# Variants of a nanobody against a bacterial thiol-disulfide isomerase-like protein

A leucine near the end of a helix is the most distinctive residue of this site on a bacterial thiol-disulfide isomerase-like protein: the starting nanobody (VHH) meets it through both side chain and backbone. All structures and binding effects described here come from computation, not experiment.

Target: MKKIIICLCLLILYRQSFAQTDTLPHVLIKRSNGTKLYASELTNQGKPILISFWATWCKFCIAELSAISSQYKSWQDSTGVKLVAISTDAGVTEEYIKKFAERRNWPFEIYWDYKKSLKNSMGVQEIPHILLVHASGRIIWQKIGFNPGDETIIFAKLSELLLTQKIIK

Starting binder: QLQLVESGGGLVQAGGSLRLSCTASGSSNISGWFRQGPGKEREFVASIIVGGGSTYYVDSVKGRFTISRDNAKNTLYLQMNSLKSEDTAVYYCAAYEYRNGINTNHWGKGTRVTVSS

Computed backbone of the complex, before any changes:
Amino acid sequence: MKKIIICLCLLILYRQSFAQTDTLPHVLIKRSNGTKLYASELTNQGKPILISFWATWCKFCIAELSAISSQYKSWQDSTGVKLVAISTDAGVTEEYIKKFAERRNWPFEIYWDYKKSLKNSMGVQEIPHILLVHASGRIIWQKIGFNPGDETIIFAKLSELLLTQKIIK
Amino acid sequence: QLQLVESGGGLVQAGGSLRLSCTASGSSNISGWFRQGPGKEREFVASIIVGGGSTYYVDSVKGRFTISRDNAKNTLYLQMNSLKSEDTAVYYCAAYEYRNGINTNHWGKGTRVTVSS
Repeated sequence: MKKIIICLCLLILYRQSFAQTDTLPHVLIKRSNGTKLYASELTNQGKPILISFWATWCKFCIAELSAISSQYKSWQDSTGVKLVAISTDAGVTEEYIKKFAERRNWPFEIYWDYKKSLKNSMGVQEIPHILLVHASGRIIWQKIGFNPGDETIIFAKLSELLLTQKIIK
Repeated sequence: QLQLVESGGGLVQAGGSLRLSCTASGSSNISGWFRQGPGKEREFVASIIVGGGSTYYVDSVKGRFTISRDNAKNTLYLQMNSLKSEDTAVYYCAAYEYRNGINTNHWGKGTRVTVSS
């Protein structure tokens, strides 16, 4: 009786968690103009999103975003994808982050996780950390770290998602 | 409805070469190849952006396989060199359309490739 109840409770907890179908959490982040929004409001009109966690002190993050920047128009024209770059910087201002990205001519939407609520809720510890988010809000792939040329791996996963959407659904 | 028809599959000796073709009834934004080996799930092989020609490959085929496209004929190719027994699979052509905010994907019926030792 107790063993059956324990097993049933574990099965209920496992089913109800749905941890493997994570969506963007309902936590506040800042736009580059200082206004706030919930991360759950980040959408792309039914198309995928790449979410990049970065910081201004992170050389590999800058290398990743700069490599993607050089390809981004082609990616958007062919897929409709949007990259959202979310700074994890501490002790700065939204204006500092905005100007940092502007000096690099990055075409991305720039946000700031000013309370670390988003990274913590999503379990993001190391950066660069990039996530591919399905139009449903489900995180389907992620990668930590960056070496030169890895942007091709990122787009390969995006291509795979788009070419197989019917199978995933 | 975009139609995709693969051809060029067959039996080939290990170390040999084979070229797959996929004829499409219209244009797309991304075209690609997938494969499904015996008892395995379908896996990504390569993709190409139609407009810019940028190509992407799974690591296991880099340097051996080349994806290309003839845009005038709406035909996608996969040149497979230095074939190995693990390349034995049904190869599927796939296409992604993104137009006016609407996105769709399409699959061919596949063409079989058998690599003998």

Numbering is sequential along each chain and follows no antibody scheme. The leucine is the target's Leu163, and the site lies mainly on two helical stretches, Gln71 to Thr79 and Thr152 to Thr164. Each round makes one or two swaps in the baseline, the best binder so far, and swaps carry forward only if they improve on it.

## 1. Position 105

Swapping Asn105 to Thr lowers computed binding. Both residues rest against the target's Leu163, but the hydrogen bond moves from its backbone to that of Leu162. The shorter, branched threonine may fit the helix end less well than an amide.

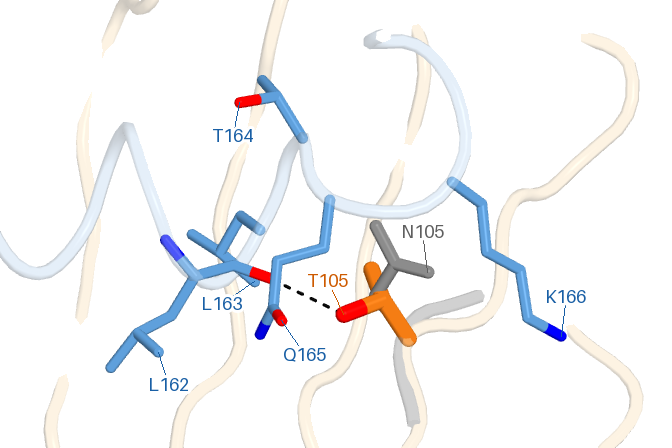
Asn105 to Thr beside target Leu162 and Leu163, with the old side chain gray, the new one orange and the target's residues blue. Each close-up shows one of several predicted models, with close polar atoms joined by dashes; the discussion ignores those that don't recur across predictions.

## 2. Positions 30 and 47

With Ile30 to Leu and Ser47 to Asn, computed binding drops steeply. In the baseline, Ile30 lies against the target's Phe155 and Ser47 hydrogen-bonds to its Ser159. The variant cannot be placed reliably. Asparagine may be too large for the serine pairing, but this round cannot separate the swaps.

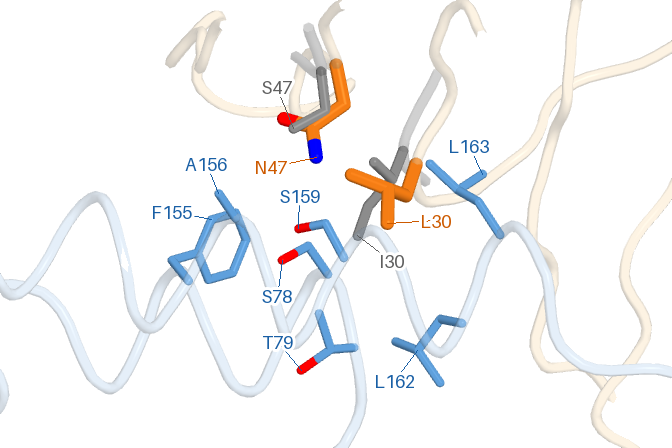
Ile30 to Leu and Ser47 to Asn, with target Phe155, Ser159 and Leu163.

## 3. Position 30

Ile30 to Asp sends computed binding far down, and no dependable complex emerges. Aspartate puts a charge where a hydrocarbon meets the target's Phe155, and burying it there is probably costly.

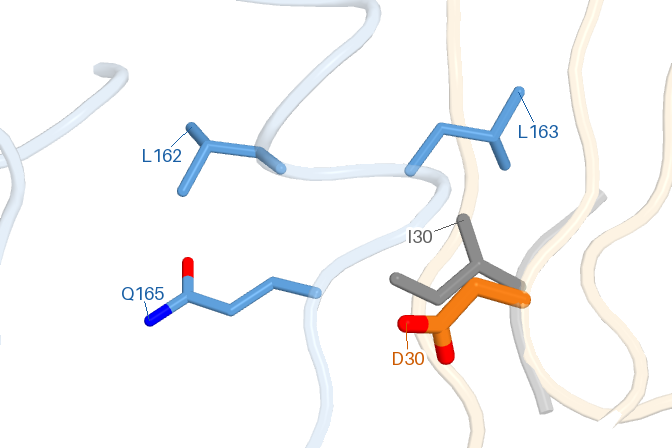
Ile30 to Asp near target Leu162, Leu163 and Gln165, with the old binder laid onto the new pose.

## 4. Positions 32 and 56

Gly32 to Leu and Tyr56 to Trp together cause a large fall in computed binding. Gly32 only grazes the target's Leu163, while Tyr56 hydrogen-bonds to target Trp75 and covers Thr152, Phe155 and Ala156. Both swaps add bulk and one removes a hydroxyl, either of which might explain why the pose becomes uncertain.

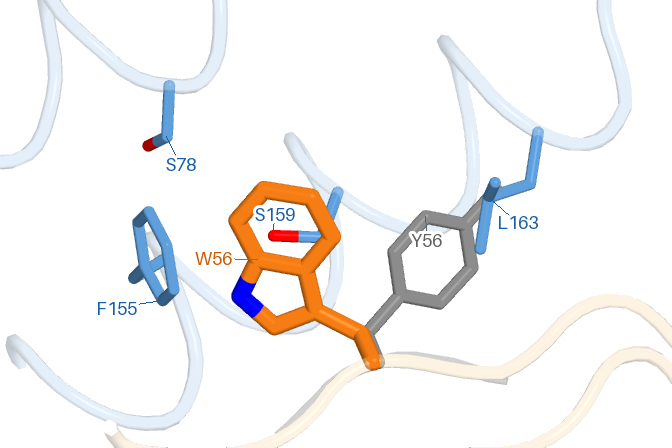
Tyr56 to Trp near target Phe155 and Ser159, with the old binder overlaid on the new pose.

## 5. Position 105

After Asn105 to Met, computed binding goes down sharply and the binder has no clear placement. Methionine could supply nonpolar contact with the target's Leu163, but its side chain cannot donate a hydrogen bond to that backbone, a likely reason for the loss.

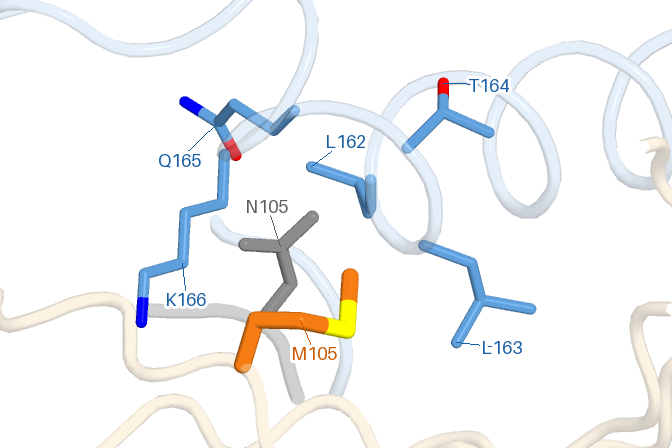
Asn105 to Met beside target Leu162 through Lys166.

## 6. Positions 96 and 98

Tyr96 to Leu with Tyr98 to Leu leaves computed binding about level, so neither is kept. Position 96 gives up its hydrogen bond to the target's Thr79 backbone and leans on target Leu162 and Leu163. Position 98 retains target Thr79 but releases Lys47, Ser78 and Gly80. A new bond from the binder's Asn103 to the Thr79 backbone may compensate.

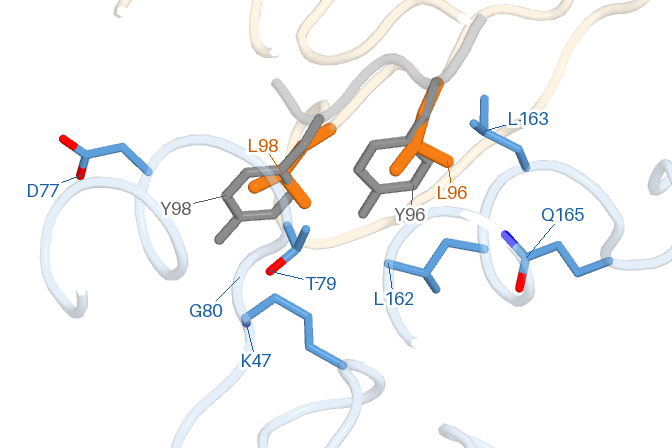
Tyr96 to Leu and Tyr98 to Leu, with target Lys47, Thr79 and Leu162.

## 7. Position 29

Changing Asn29 to Asp makes little difference to computed binding, and the baseline stands. These similarly shaped side chains both touch the target's Ser78, so the spot appears to tolerate a charge without benefiting from it.

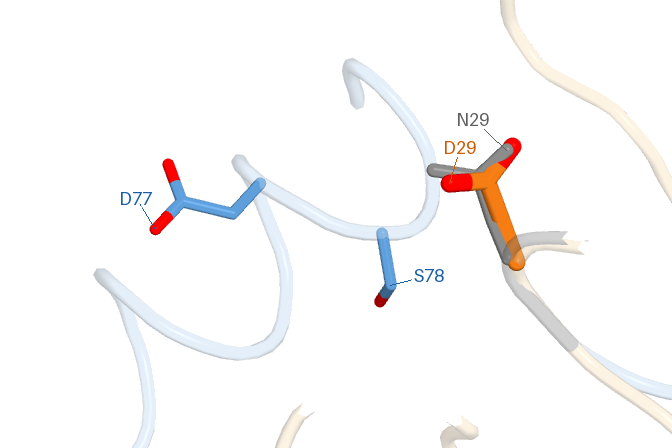
Asn29 to Asp beside target Asp77 and Ser78.

## 8. Positions 49 and 96

Under Ile49 to Thr and Tyr96 to Trp, computed binding goes down. Thr49 still meets the target's Ser78 and Phe155, while Trp96 keeps target Thr79 and Leu162 but loses the hydrogen bond. Elsewhere the binder gains bonds to the target backbone at Gly46 and Gln165, but its Asn29 leaves Ser78 and its Tyr98 leaves Thr79 and Gly80. The larger ring may displace neighbours, or threonine may be too polar for Phe155.

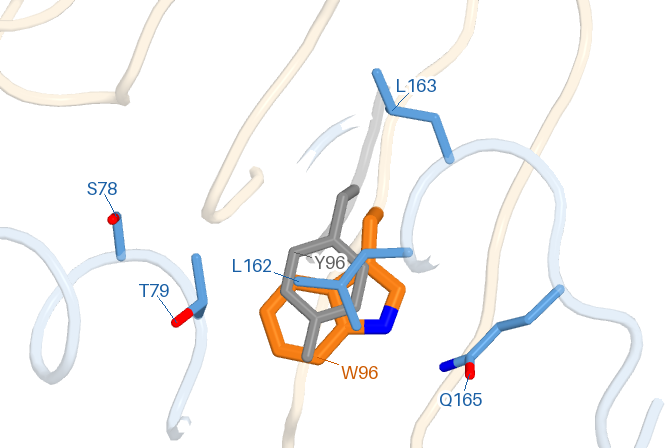
Tyr96 to Trp, with target Ser78, Thr79 and Leu162.

## 9. Positions 49 and 105

Pairing Ile49 to Leu with Asn105 to Asp cuts computed binding heavily and leaves the pose unresolved. Leucine reshapes the surface offered to the target's Ser78 and Phe155. Aspartate lacks the amide donor that presumably bonds to the target's Leu163 backbone. Either could be responsible.

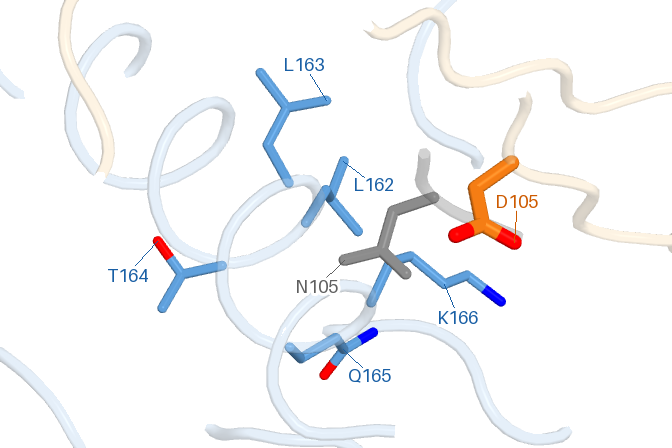
Asn105 to Asp beside target Leu162 through Lys166.

## 10. Position 97

Glu97 to Val raises computed binding and enters the baseline. Neither residue makes lasting contact with the target, so contacts do not explain the gain. Valine favors extended backbones and might steady the neighbouring binder residues Tyr96 and Tyr98.

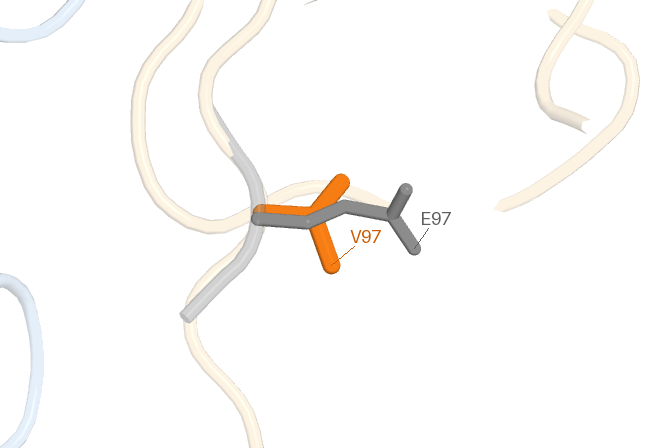
Glu97 to Val, with no target residue close enough to draw.

## 11. Position 30

With Ile30 to Leu alone, computed binding goes up, and Leu30 joins Val97 in the baseline. Before this swap, Ile30 touches the target's Ser159 and Leu163. Leucine also reaches Phe155 and Leu162, suggesting that its branching better fits this helix face. The binder's Asn105 gains a bond to the target's Gln165 backbone as well. The result points to Ser47 to Asn as the problem in round 2, although the baselines differ.

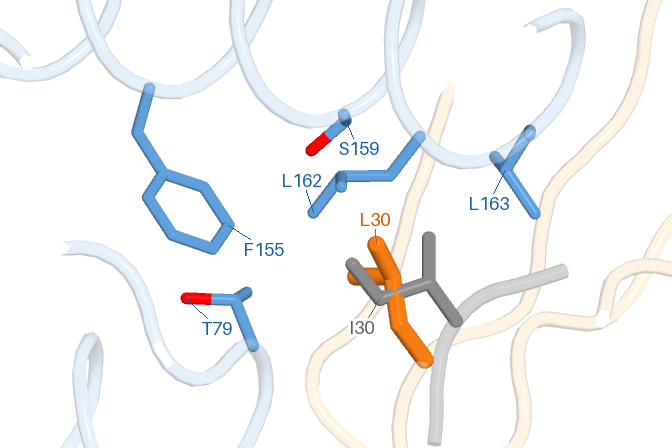
Ile30 to Leu, with target Phe155, Ser159, Leu162 and Leu163.

## 12. Positions 95 and 98

Ala95 to Leu and Tyr98 to Asn bring computed binding down. Position 95 hardly reaches the target's Leu163 in either form. Tyr98 spreads over target Lys47, Thr79 and Gly80, whereas asparagine only brushes the last two. Losing the ring is a plausible cause, though not an isolated one.

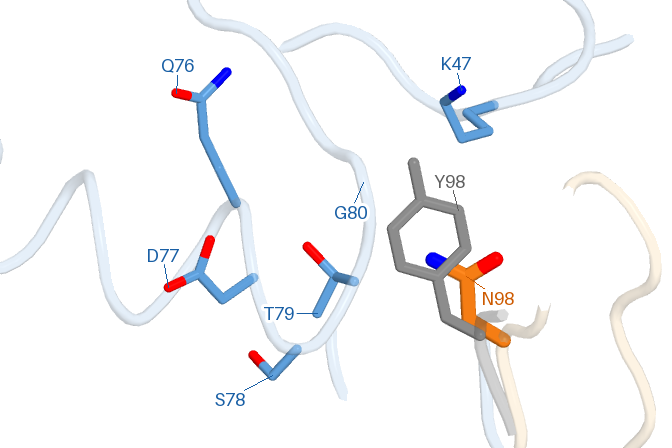
Tyr98 to Asn, with target Lys47, Thr79 and Gly80.

## 13. Position 32

When the swap is Gly32 to Tyr, computed binding falls a long way. The tyrosine bonds to the target's Ser159 backbone and presses on Ser159 and Leu163. However, the binder's Leu30 loses target Ser159, its Ile49 loses Ser78, and its Asn105 loses the Gln165 bond. The ring seems to act as a wedge, making contacts at the expense of others.

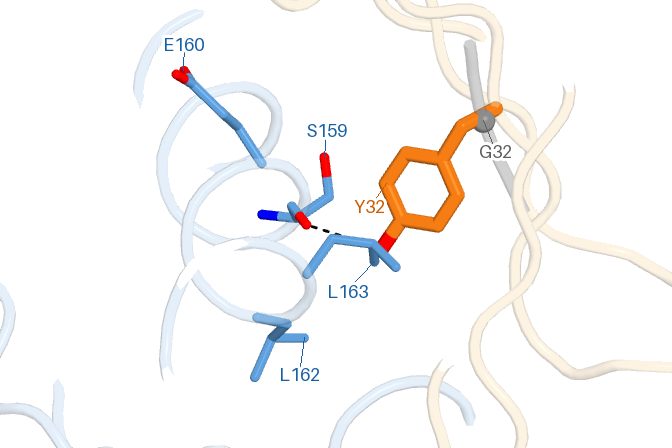
Gly32 to Tyr, with target Ser159, Glu160 and Leu163.

## 14. Positions 54 and 94

Ser54 to Asp plus Ala94 to Arg greatly reduces computed binding, leaving no trustworthy pose. Ser54 only skims the target's Gln71, but Ala94 sits against its Leu163. A long, charged arginine at that nonpolar contact is the likelier cause, though neither swap is tested alone.

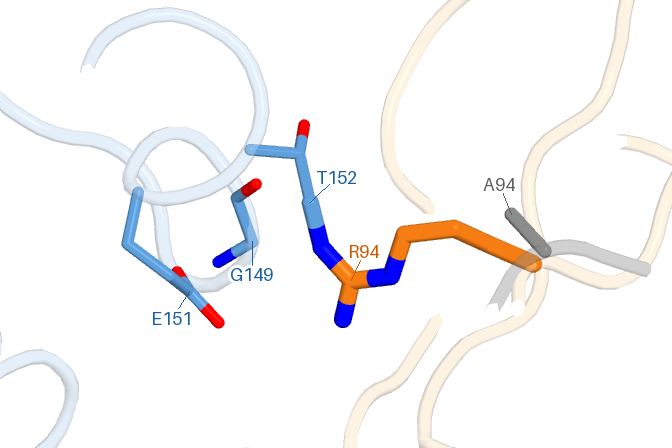
Ala94 to Arg near target Gly149, Glu151 and Thr152, with the old binder laid onto the new pose.

## 15. Position 47

Ser47 to Tyr produces a steep decline in computed binding, and the docking becomes unreliable. Tyrosine keeps a hydroxyl but probably holds it too far out to bond with the target's Ser159. As with asparagine, there seems to be little room for growth.

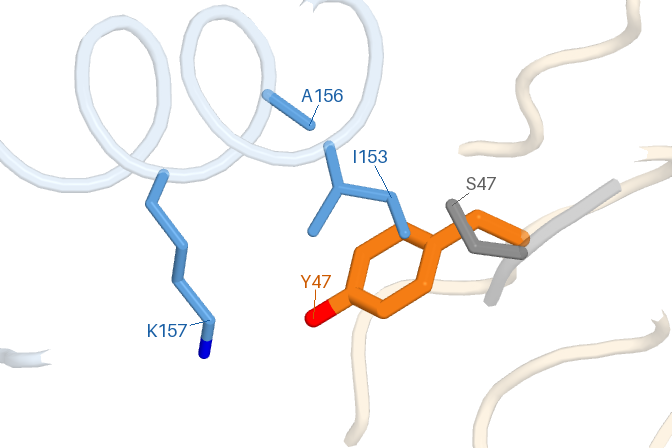
Ser47 to Tyr near target Ile153, Ala156 and Lys157, with the old binder overlaid on the new pose.

## 16. Position 96

Following Tyr96 to Asp, computed binding plunges and no convincing complex remains. Tyrosine lies against the target's Thr79 and Leu162 and bonds to the Thr79 backbone. A short carboxylate probably neither fills that space nor tolerates its nonpolar surroundings.

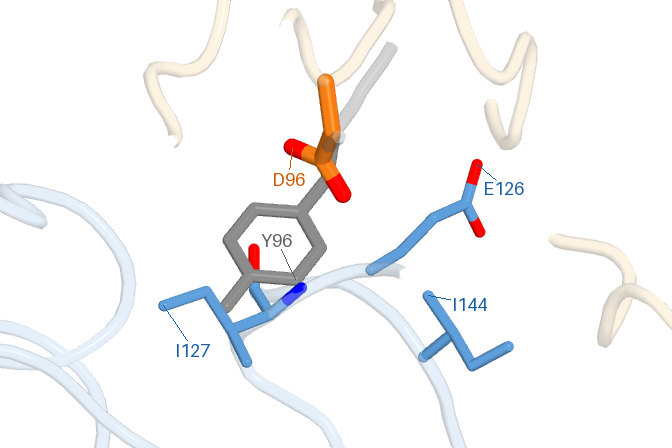
Tyr96 to Asp near target Glu126, Ile127 and Ile144, with the old binder laid onto the new pose.

## 17. Positions 56 and 103

Combining Tyr56 to Leu and Asn103 to Glu takes computed binding far down, with the binder's placement in doubt. Leucine lacks the hydroxyl for the target's Trp75 and the ring for its Phe155, while glutamate adds a charge where Asn103 touches target Ile167. Both could contribute.

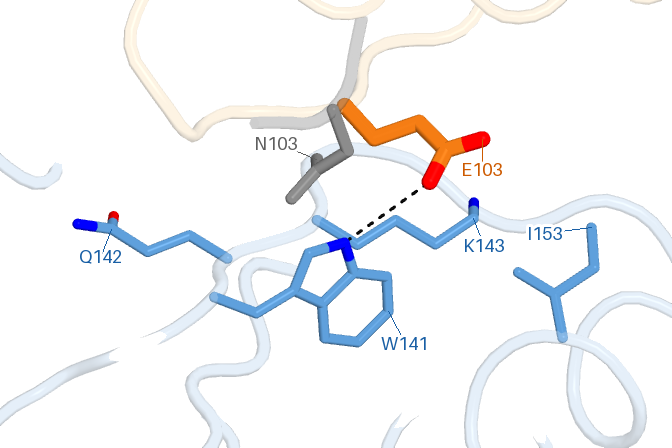
Asn103 to Glu near target Trp141, Gln142 and Lys143, with the old binder overlaid on the new pose.

## 18. Positions 31 and 96

Ser31 to Glu with Tyr96 to Leu lifts computed binding, and both are kept. Position 31 remains at the fringe of the target's Leu163. Leu96 holds target Thr79 and Leu162 without the hydrogen bond. The binder's Phe44, Ile49 and Tyr98 gain contact with target Ser159, Ser74 and Ser78 respectively, while its Asn105 loses a bond to the Leu162 backbone. The smaller leucine may let the surfaces settle closer, but the credit belongs to the pair.

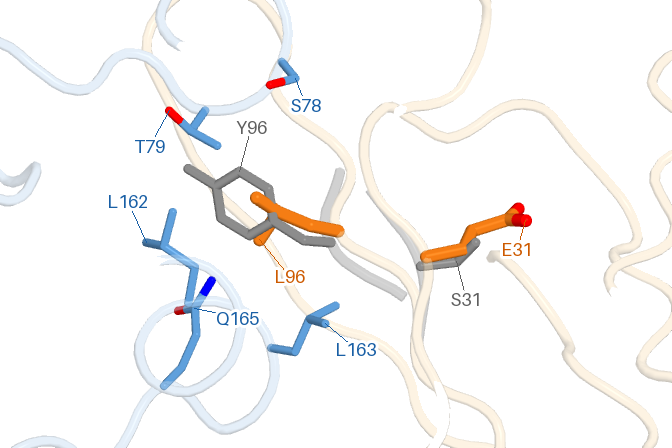
Ser31 to Glu and Tyr96 to Leu, with target Thr79, Leu162 and Leu163.

## The resulting design and what the target favors

The best design carries Ile30 to Leu, Ser31 to Glu, Tyr96 to Leu and Glu97 to Val. Its computed binding is far above that of the start, and its interface is predicted with confidence.

Final binder: QLQLVESGGGLVQAGGSLRLSCTASGSSNLEGWFRQGPGKEREFVASIIVGGGSTYYVDSVKGRFTISRDNAKNTLYLQMNSLKSEDTAVYYCAALVYRNGINTNHWGKGTRVTVSS

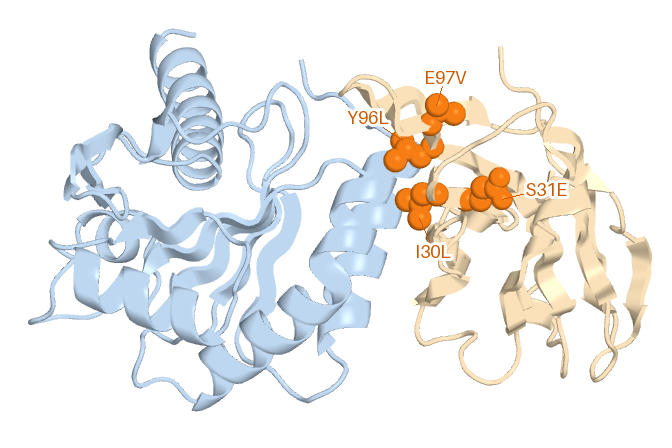
The whole final complex, with the target pale blue, the binder pale orange and side chains that differ from the start as orange spheres.

The predictions favor nonpolar cover for the target's Phe155, Ala156, Leu162 and Leu163, supplied by the binder's Leu30, Phe34, Phe44, Ile49, Ala94 and Leu96. Tyrosines appear to suit binder positions 56 and 98, the first bonding to target Trp75 and the second spanning target Lys47 and Asp77 through Gly80. At binder position 97, valine is preferred to glutamate despite making no steady contact.

The favored polar partners are compact and neutral: the binder's Ser47 for target Ser159, Asn103 for the Thr79 backbone and Asn105 for the Leu163 backbone, which the binder's Trp107 also bonds. The predictions argue against aspartate at binder positions 30 and 96, bulk at 32 and 47, and replacing the amide at 105. On the weaker evidence of paired swaps, they also discourage arginine at 94 and replacing Tyr56.